The target is the anti-sigma F factor antagonist.

Target sequence: MDLKFEKYDEILIVNMMGELDHHSAEEVRVRIDDRIDRDNIQKLILNFSGVSFMDSSGIGVVVARNKKLAGKGGALCICNIRDSVNKVFELTGLYKIIKHYKTVDEAVRCI

Starting minibinder: SMEEKLRSLIQQLLEAFFAYLVNPNPDKDGPASPEVQRQLRRIDSLFRKIVKVAKAGTYSPETAEEARDLIAIFRRV

Computed backbone of the complex, before any changes:
Amino acid sequence: MDLKFEKYDEILIVNMMGELDHHSAEEVRVRIDDRIDRDNIQKLILNFSGVSFMDSSGIGVVVARNKKLAGKGGALCICNIRDSVNKVFELTGLYKIIKHYKTVDEAVRCI
Amino acid sequence: SMEEKLRSLIQQLLEAFFAYLVNPNPDKDGPASPEVQRQLRRIDSLFRKIVKVAKAGTYSPETAEEARDLIAIFRRV
């Protein structure tokens, strides 16, 4: 799993590439949290355009980051969800608690 | 029936997992609370039952597909 960070105004955009699963979840959590804490990020966009697969460990990373930002008065959203990963969000009911958008540009406008 | 049993277990797992996800207090900076540990154990127990029951029978295409998707989501390596 590769992460590329972009900052636009006060928004941190995390471009993810690979699989968000049991093997990658710990590293993804640590790197995102470190960046949020160092830069005191209030708005986080997770870009799933490069994410081909996600399991329950990956869901945990997303939900925990959502709660982290809500706890500091901020917001998280996700975008560019492929069909395979979309099935995971739909089956688990996660869209009920996490806002999602089709593109990064839409996410930046709406977050 | 086996079909109803498998579908009931799937529903229970999804409900247990959603309850875990919406818990206001899963803190990843320290050890999981006793409540979170109980939730994770219940999820694991339900998953193991689903794998066992899914292997033991033959199911409609719809139920079989849902079971496969759910197993892929919750499989631990």

All structures and binding outcomes here come from computed models of the complex, not from measurements.

## Design 1: Ala72Met + Ile73Tyr

Both swaps sit in the binder's third helix. Ala72 grazes target Phe53 and Asp55, while Ile73 rests against target Ser56 and Val88 and shares a backbone-to-backbone hydrogen bond with Ser56. Versus its parent, the starting binder, this variant is predicted to bind more weakly. It has no reliable modelled pose, so crowding by the larger side chains is only a guess.

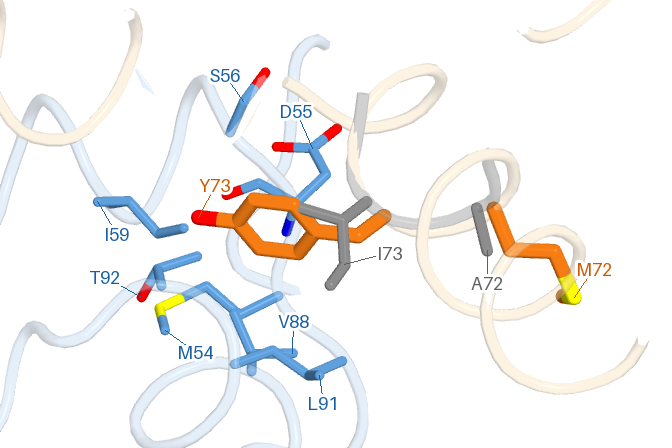
Ala72Met + Ile73Tyr overlaid on the parent's pose near target Asp55, Ser56 and Val88, with old side chains gray, new ones orange and target residues blue. Each close-up shows one of several predicted models, with close polar atoms joined by dashes; a bond that most other predictions lack is treated as absent in the text.

## Design 2: Phe17Pro

Phe17, in the binder's first helix, lies against target Ser56, Ile59 and Thr92. Introducing proline here impairs predicted binding. The binder cannot be placed with confidence, but proline removes the aromatic ring and lacks the backbone NH a helix relies on, and either could matter.

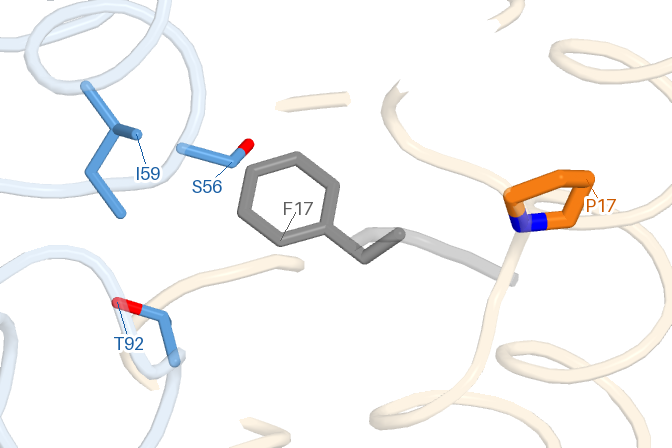
Phe17Pro superimposed on the parent's pose, beside target Ser56, Ile59 and Thr92.

## Design 3: Phe17Tyr

This swap adds a hydroxyl to the same ring that touches target Ser56, Ile59 and Thr92. Predicted affinity improves, and this design becomes the parent. Tyr17 keeps Ile59 and Thr92 but no longer packs against Ser56. An aromatic ring seems to suit this patch, though the contacts don't explain the gain.

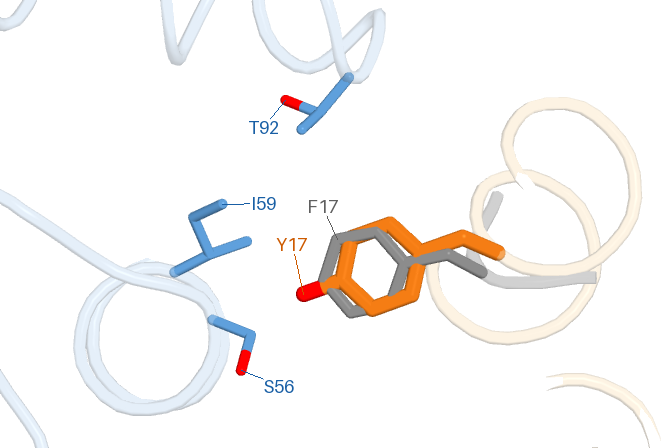
Phe17Tyr with target Ser56, Ile59 and Thr92.

## Design 4: Tyr17Met + Lys28Ser

Tyr17 sits on target Ile59 and Thr92, and Lys28, in a binder loop, just brushes target Gly60. Relative to the parent, the pair greatly weakens the modelled association, and no trustworthy pose emerges. Flexible methionine may be a poor substitute for a flat ring, but its effect can't be separated from the serine's.

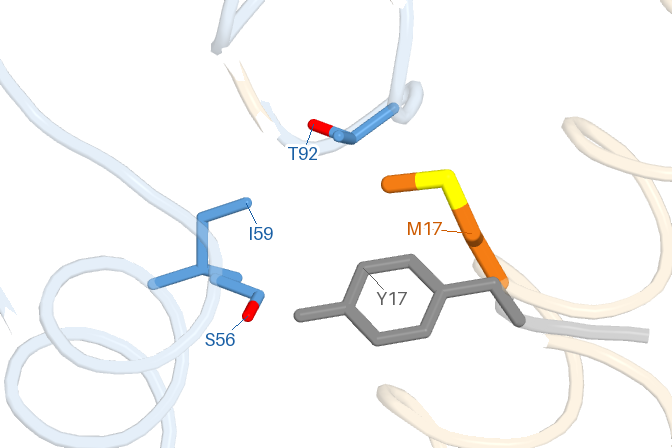
Tyr17Met beside target Ser56, Ile59 and Thr92.

## Design 5: Ile73Gln

In this parent, Ile73 contacts target Asp55, Ser56 and Val88, with its backbone hydrogen-bonded to Ser56. The glutamine variant is predicted to bind far more weakly than the parent. Its pose is uncertain, but the lone swap shows that the position matters. A polar amide probably makes a poor neighbor for the target's hydrophobic Val88.

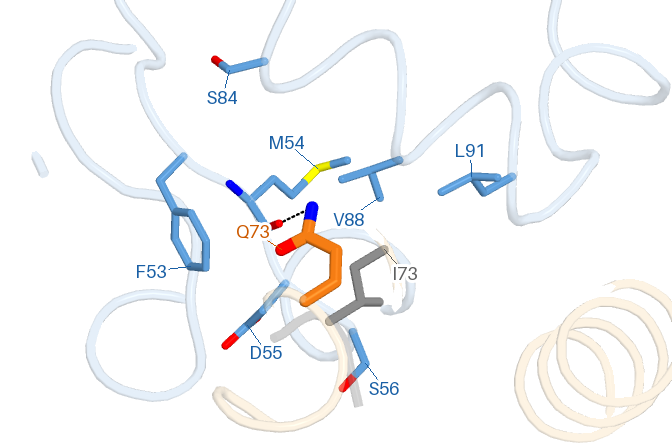
Ile73Gln among target residues including Asp55, Ser56 and Val88.

## Design 6: Lys28Leu

The binder's Lys28 makes only glancing contact with target Gly60. Putting leucine here improves predicted binding, so it joins Tyr17 in the parent. Leu28 settles against target Val63 and Ala64, and a nonpolar side chain covering that nonpolar helix surface is the likely benefit. The gain comes even though binder Asp29 now lies near the similarly charged target Asp33.

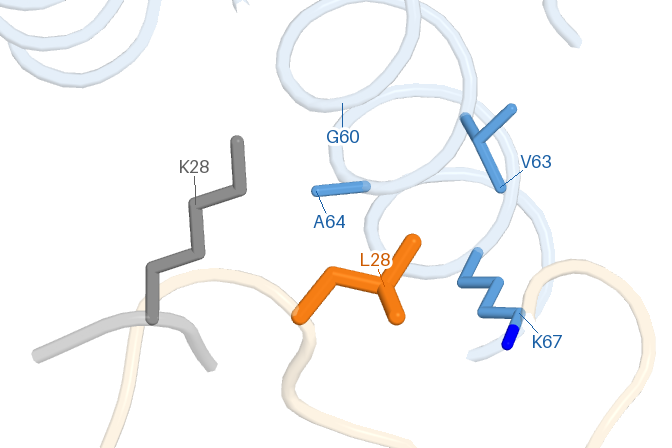
Lys28Leu near target Gly60, Val63 and Ala64, with the old binder overlaid on the new pose.

## Design 7: Asp69Gln + Ala72Tyr + Ile73Tyr + Arg75His

Along the binder's third helix, Asp69 forms a salt bridge with target Lys87, Ala72 touches target Phe53, Ile73 meets target Asp55, Ser56 and Val88, and Arg75 skims target His22. Predicted affinity falls far below the parent's.

Gln69 lies against target Lys87 and Leu91 without the charge pairing. Tyr72 stays on Phe53, Tyr73 adds target Ile59 and Thr92 but loses the backbone hydrogen bonds to Ser56, and His75 finds no steady partner. Binder Glu66 also leaves Leu91. The lost polar interactions may outweigh the added packing, though no single swap can be blamed.

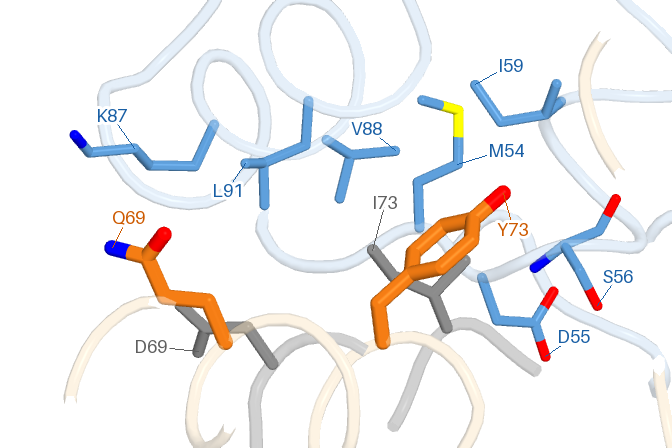
Asp69Gln + Ile73Tyr with target Ser56, Lys87, Val88 and Leu91.

## Design 8: Pro26Asn + Arg76His

Both are binder loop residues with marginal contacts, Pro26 to target Lys67 and Arg76 to target His22. Relative to the parent, the swaps greatly strengthen the predicted association, and both carry forward.

The backbone of Asn26 hydrogen-bonds to Lys67, while His76 both packs and hydrogen-bonds with His22. Binder Phe74 loses touch with target Ser56. Two loose contacts becoming specific ones plausibly explains the gain, but each swap's share is unknown.

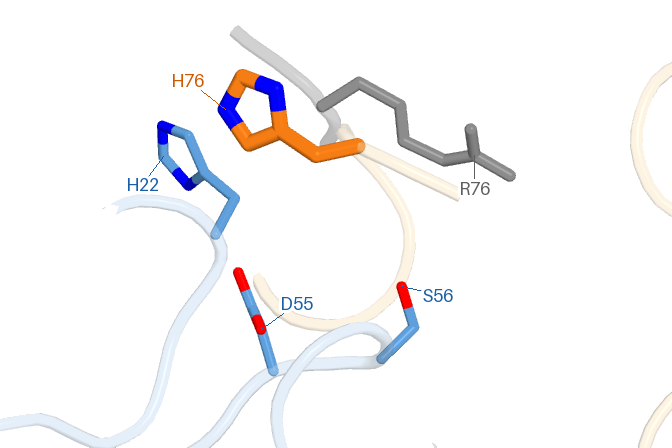
Arg76His with target His22, Asp55 and Ser56.

## Design 9: Asp29Tyr + Ile73Tyr

Binder loop residue Asp29 sits near target Asp33 and forms a salt bridge with target Arg65. Ile73 packs against target Asp55 and Val88 and bonds through its backbone to target Ser56. Against the parent, this variant is expected to bind more weakly.

Tyr29 contacts target Arg29, Gly60 and Ala64 and hydrogen-bonds to the target backbone at Gly60 and Val61. Tyr73 extends to target Ile59 and Leu91. However, the salt bridge and Ser56 bonds vanish, and binder Tyr17, Leu21 and Leu28 each lose a contact. The bulky rings may gain their contacts by disturbing the existing fit.

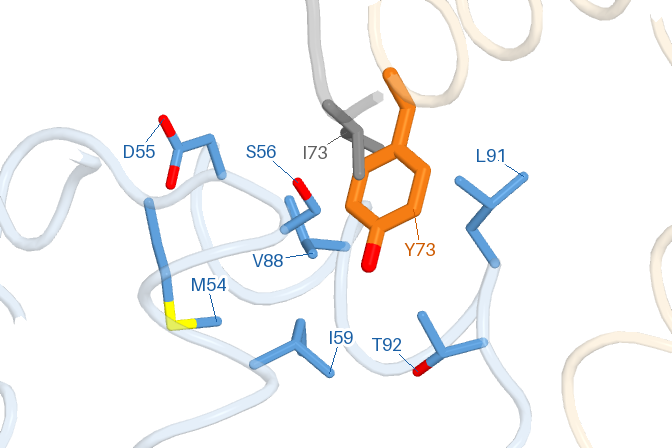
Ile73Tyr among target Asp55, Ser56, Ile59, Val88 and Leu91.

## Design 10: Ile73Ser

This swap shrinks the side chain that lies against target Asp55 and Val88. Introduced alone, it impairs modelled binding. Ser73 keeps the backbone hydrogen bonds to target Ser56 but loses the packing, and binder Ala72 comes off target Phe53. Those bonds apparently need nonpolar bulk alongside them.

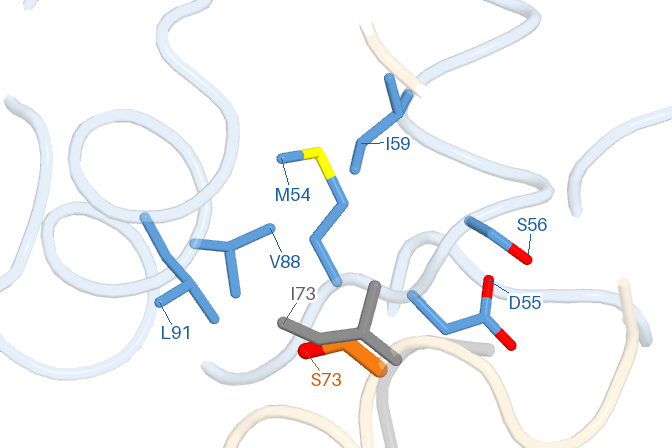
Ile73Ser near target Asp55, Ser56 and Val88.

## Design 11: Tyr17Phe

Tyr17, resting on target Ile59 and Thr92, returns to phenylalanine. Predicted affinity is about level with the parent, which keeps its tyrosine. Phe17 holds both contacts and adds target Ser56, while binder Leu14 reaches Thr92 and binder Phe74 regains Ser56. The hydroxyl's earlier advantage seems to depend on the surrounding sequence.

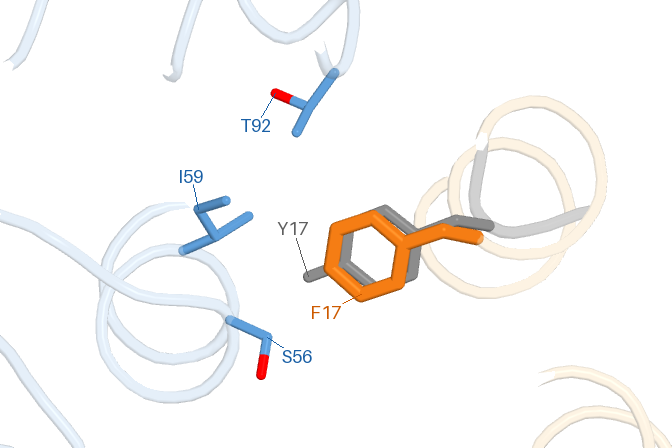
Tyr17Phe against target Ser56, Ile59 and Thr92.

## Design 12: Asn26Trp + Leu28Phe

Asn26 bonds through its backbone to target Lys67, and Leu28 covers target Val63, Ala64 and Lys67. Relative to the parent, these aromatic swaps weaken the computed association.

Trp26 keeps the bond and leans on Val63 and Lys67, while Phe28 sits on Ala64 and target Lys68. Binder Leu21 trades Val63 for target Ile97. The rings may displace well-fitted leucine packing around Val63, although neither is tested alone.

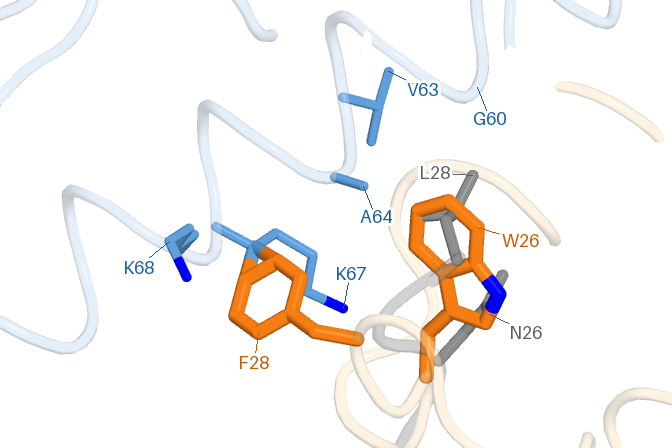
Asn26Trp + Leu28Phe near target Val63, Ala64, Lys67 and Lys68, with the old binder superimposed on the new pose.

## Design 13: Glu66Leu

Glu66, in the binder's third helix, touches target Leu91. The variant and the parent are predicted to bind about equally, so the parent stands. Leu66 makes the same contact, suggesting that glutamate's aliphatic stem already supplies what this spot needs.

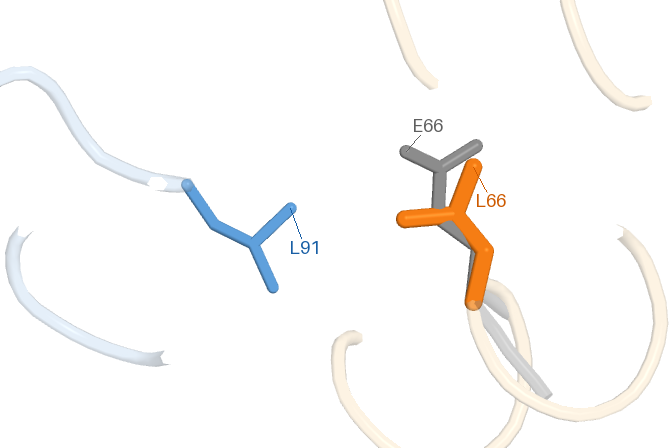
Glu66Leu beside target Leu91.

## Design 14: Asn26Asp + Ile73Gln

Asn26 and Ile73 make backbone hydrogen bonds to target Lys67 and Ser56, respectively, and Ile73 also contacts target Asp55 and Val88. Introduced together, these swaps severely impair predicted binding.

The bonds survive, and Gln73 still meets Asp55 and Val88, though binder Leu28 loses Lys67 and binder Ala72 loses target Phe53. Such modest changes hardly explain so large a drop. The cost of burying an amide would fit the result for Ile73Gln alone, but Asp26 may contribute.

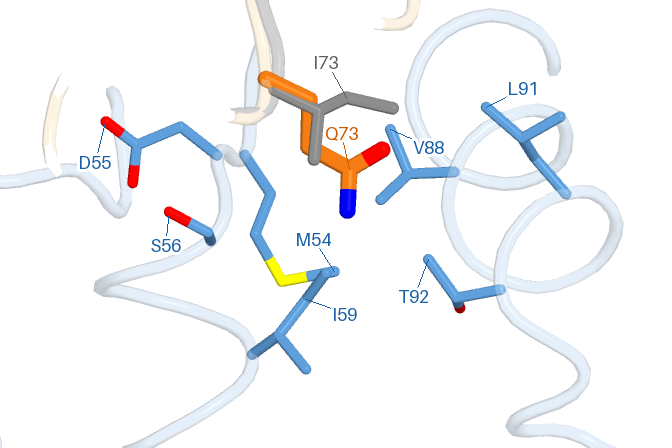
Ile73Gln with target Asp55, Ser56, Ile59 and Val88.

## Design 15: Leu14Arg + Tyr17Phe + Glu66Leu + Leu70Ile

Leu14 in the first helix and Glu66 in the third both touch target Leu91, which binder Leu70 only grazes. Tyr17 lies on target Ile59 and Thr92. Predicted affinity rises above the parent's, and all four swaps carry forward.

Arg14 keeps the Leu91 packing and adds a hydrogen bond to its backbone. Phe17 covers target Ser56, Ile59 and Thr92, while Leu66 and Ile70 behave like their predecessors. Binder Leu21, Ile73 and Phe74 pick up target Ile97, Leu91 and Ser56, respectively. Since Tyr17Phe and Glu66Leu are each about neutral alone, arginine's bond is an appealing explanation, but Ile70 or the combination could also be responsible.

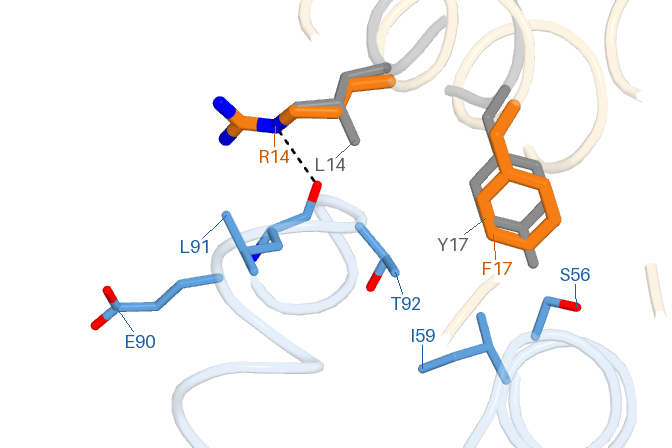
Leu14Arg + Tyr17Phe with target Ser56, Ile59, Leu91 and Thr92.

## Design 16: Phe17Thr + Asp29Tyr

Phe17 spans target Ser56, Ile59 and Thr92, and Asp29 pairs with target Arg65 near target Asp33. Relative to the parent, the modelled association is much weaker.

The binder adopts a different pose, with Thr17 on target Thr92 and Leu94 and Tyr29 hydrogen-bonded to target Lys68. Losing the ring, the salt bridge or both may remove what holds the original orientation.

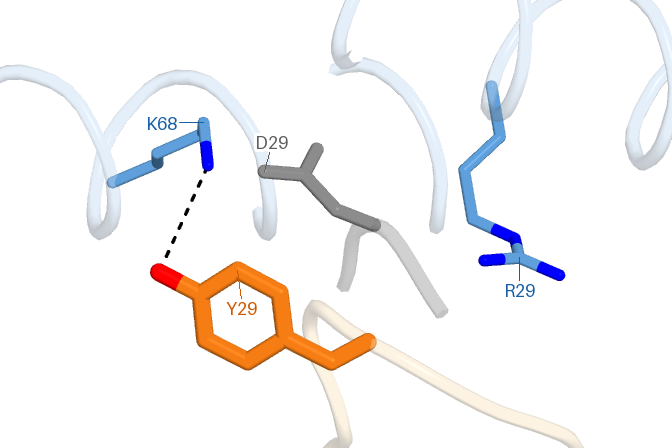
Asp29Tyr near target Arg29 and Lys68, with the old binder aligned to the new pose.

## Design 17: Phe17Thr + Val22Tyr + Ala72Val + Phe74Arg

Phe17 again starts on target Ser56, Ile59 and Thr92. Val22, also in the first helix, touches target Ile97, while Ala72 and Phe74 touch target Phe53 and Ser56, respectively. Versus the parent, this variant is predicted to bind far more weakly.

The pose shifts, with Thr17 on target Thr92 and Leu94. Tyr22 and Val72 scarcely reach the target, and Arg74 has no stable contact. Binder Ile10 and Leu13 gain target Leu91, but binder Phe18 leaves target Lys96, and binder Asn23 and Asn26 lose their bonds to target Lys67. Both designs containing Thr17 move, which makes it a suspect without isolating it.

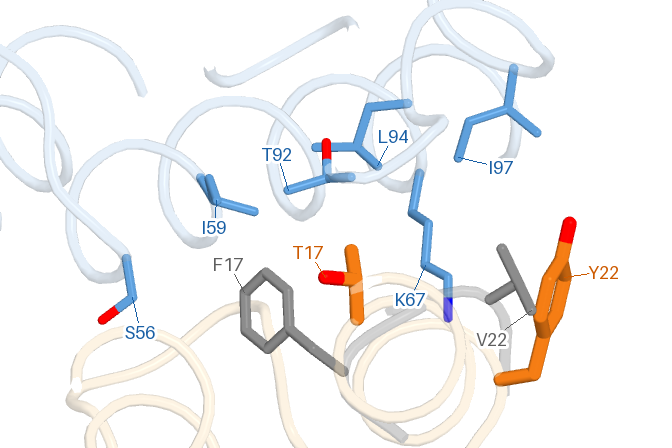
Phe17Thr + Val22Tyr near target Ile59, Lys67, Thr92, Leu94 and Ile97.

## Putting it together

Design 15 is the overall best, with predicted binding far better than the start's. It differs from the start by Leu14Arg + Pro26Asn + Lys28Leu + Glu66Leu + Leu70Ile + Arg76His, with position 17 back at phenylalanine.

Final sequence: SMEEKLRSLIQQLREAFFAYLVNPNNDLDGPASPEVQRQLRRIDSLFRKIVKVAKAGTYSPETAELARDIIAIFRHV

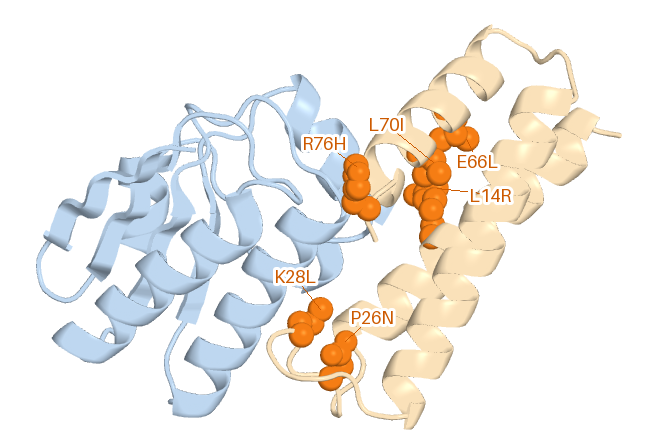
The whole final complex, with the target pale blue, the binder pale orange and side chains that differ from the start as orange spheres.

The predictions favor a closely fitted hydrophobic center: phenylalanine or tyrosine at binder position 17 against target Ile59 and Thr92, and isoleucine at 73 against target Val88, with its backbone bonded to target Ser56. Leucine at 28 extends that surface over target Val63 and Ala64. Binder Phe18 and Leu21 add nonpolar packing, though neither is varied here.

Around that center, the best model places polar partners. The backbones of binder Leu21, Asn23 and Asn26 hold target Lys67, His76 meets target His22, and Arg14 bonds to the backbone of target Leu91. Binder Glu65 and Asp69 pair with target Lys87, and binder Asp29 with target Arg65. Position 66 accepts either glutamate or leucine.

The predictions most clearly disfavor proline at 17 and glutamine or serine at 73. On the weaker evidence of combined swaps, they also argue against methionine or threonine at 17, tyrosine at 73, and large aromatics at loop positions 26, 28 and 29.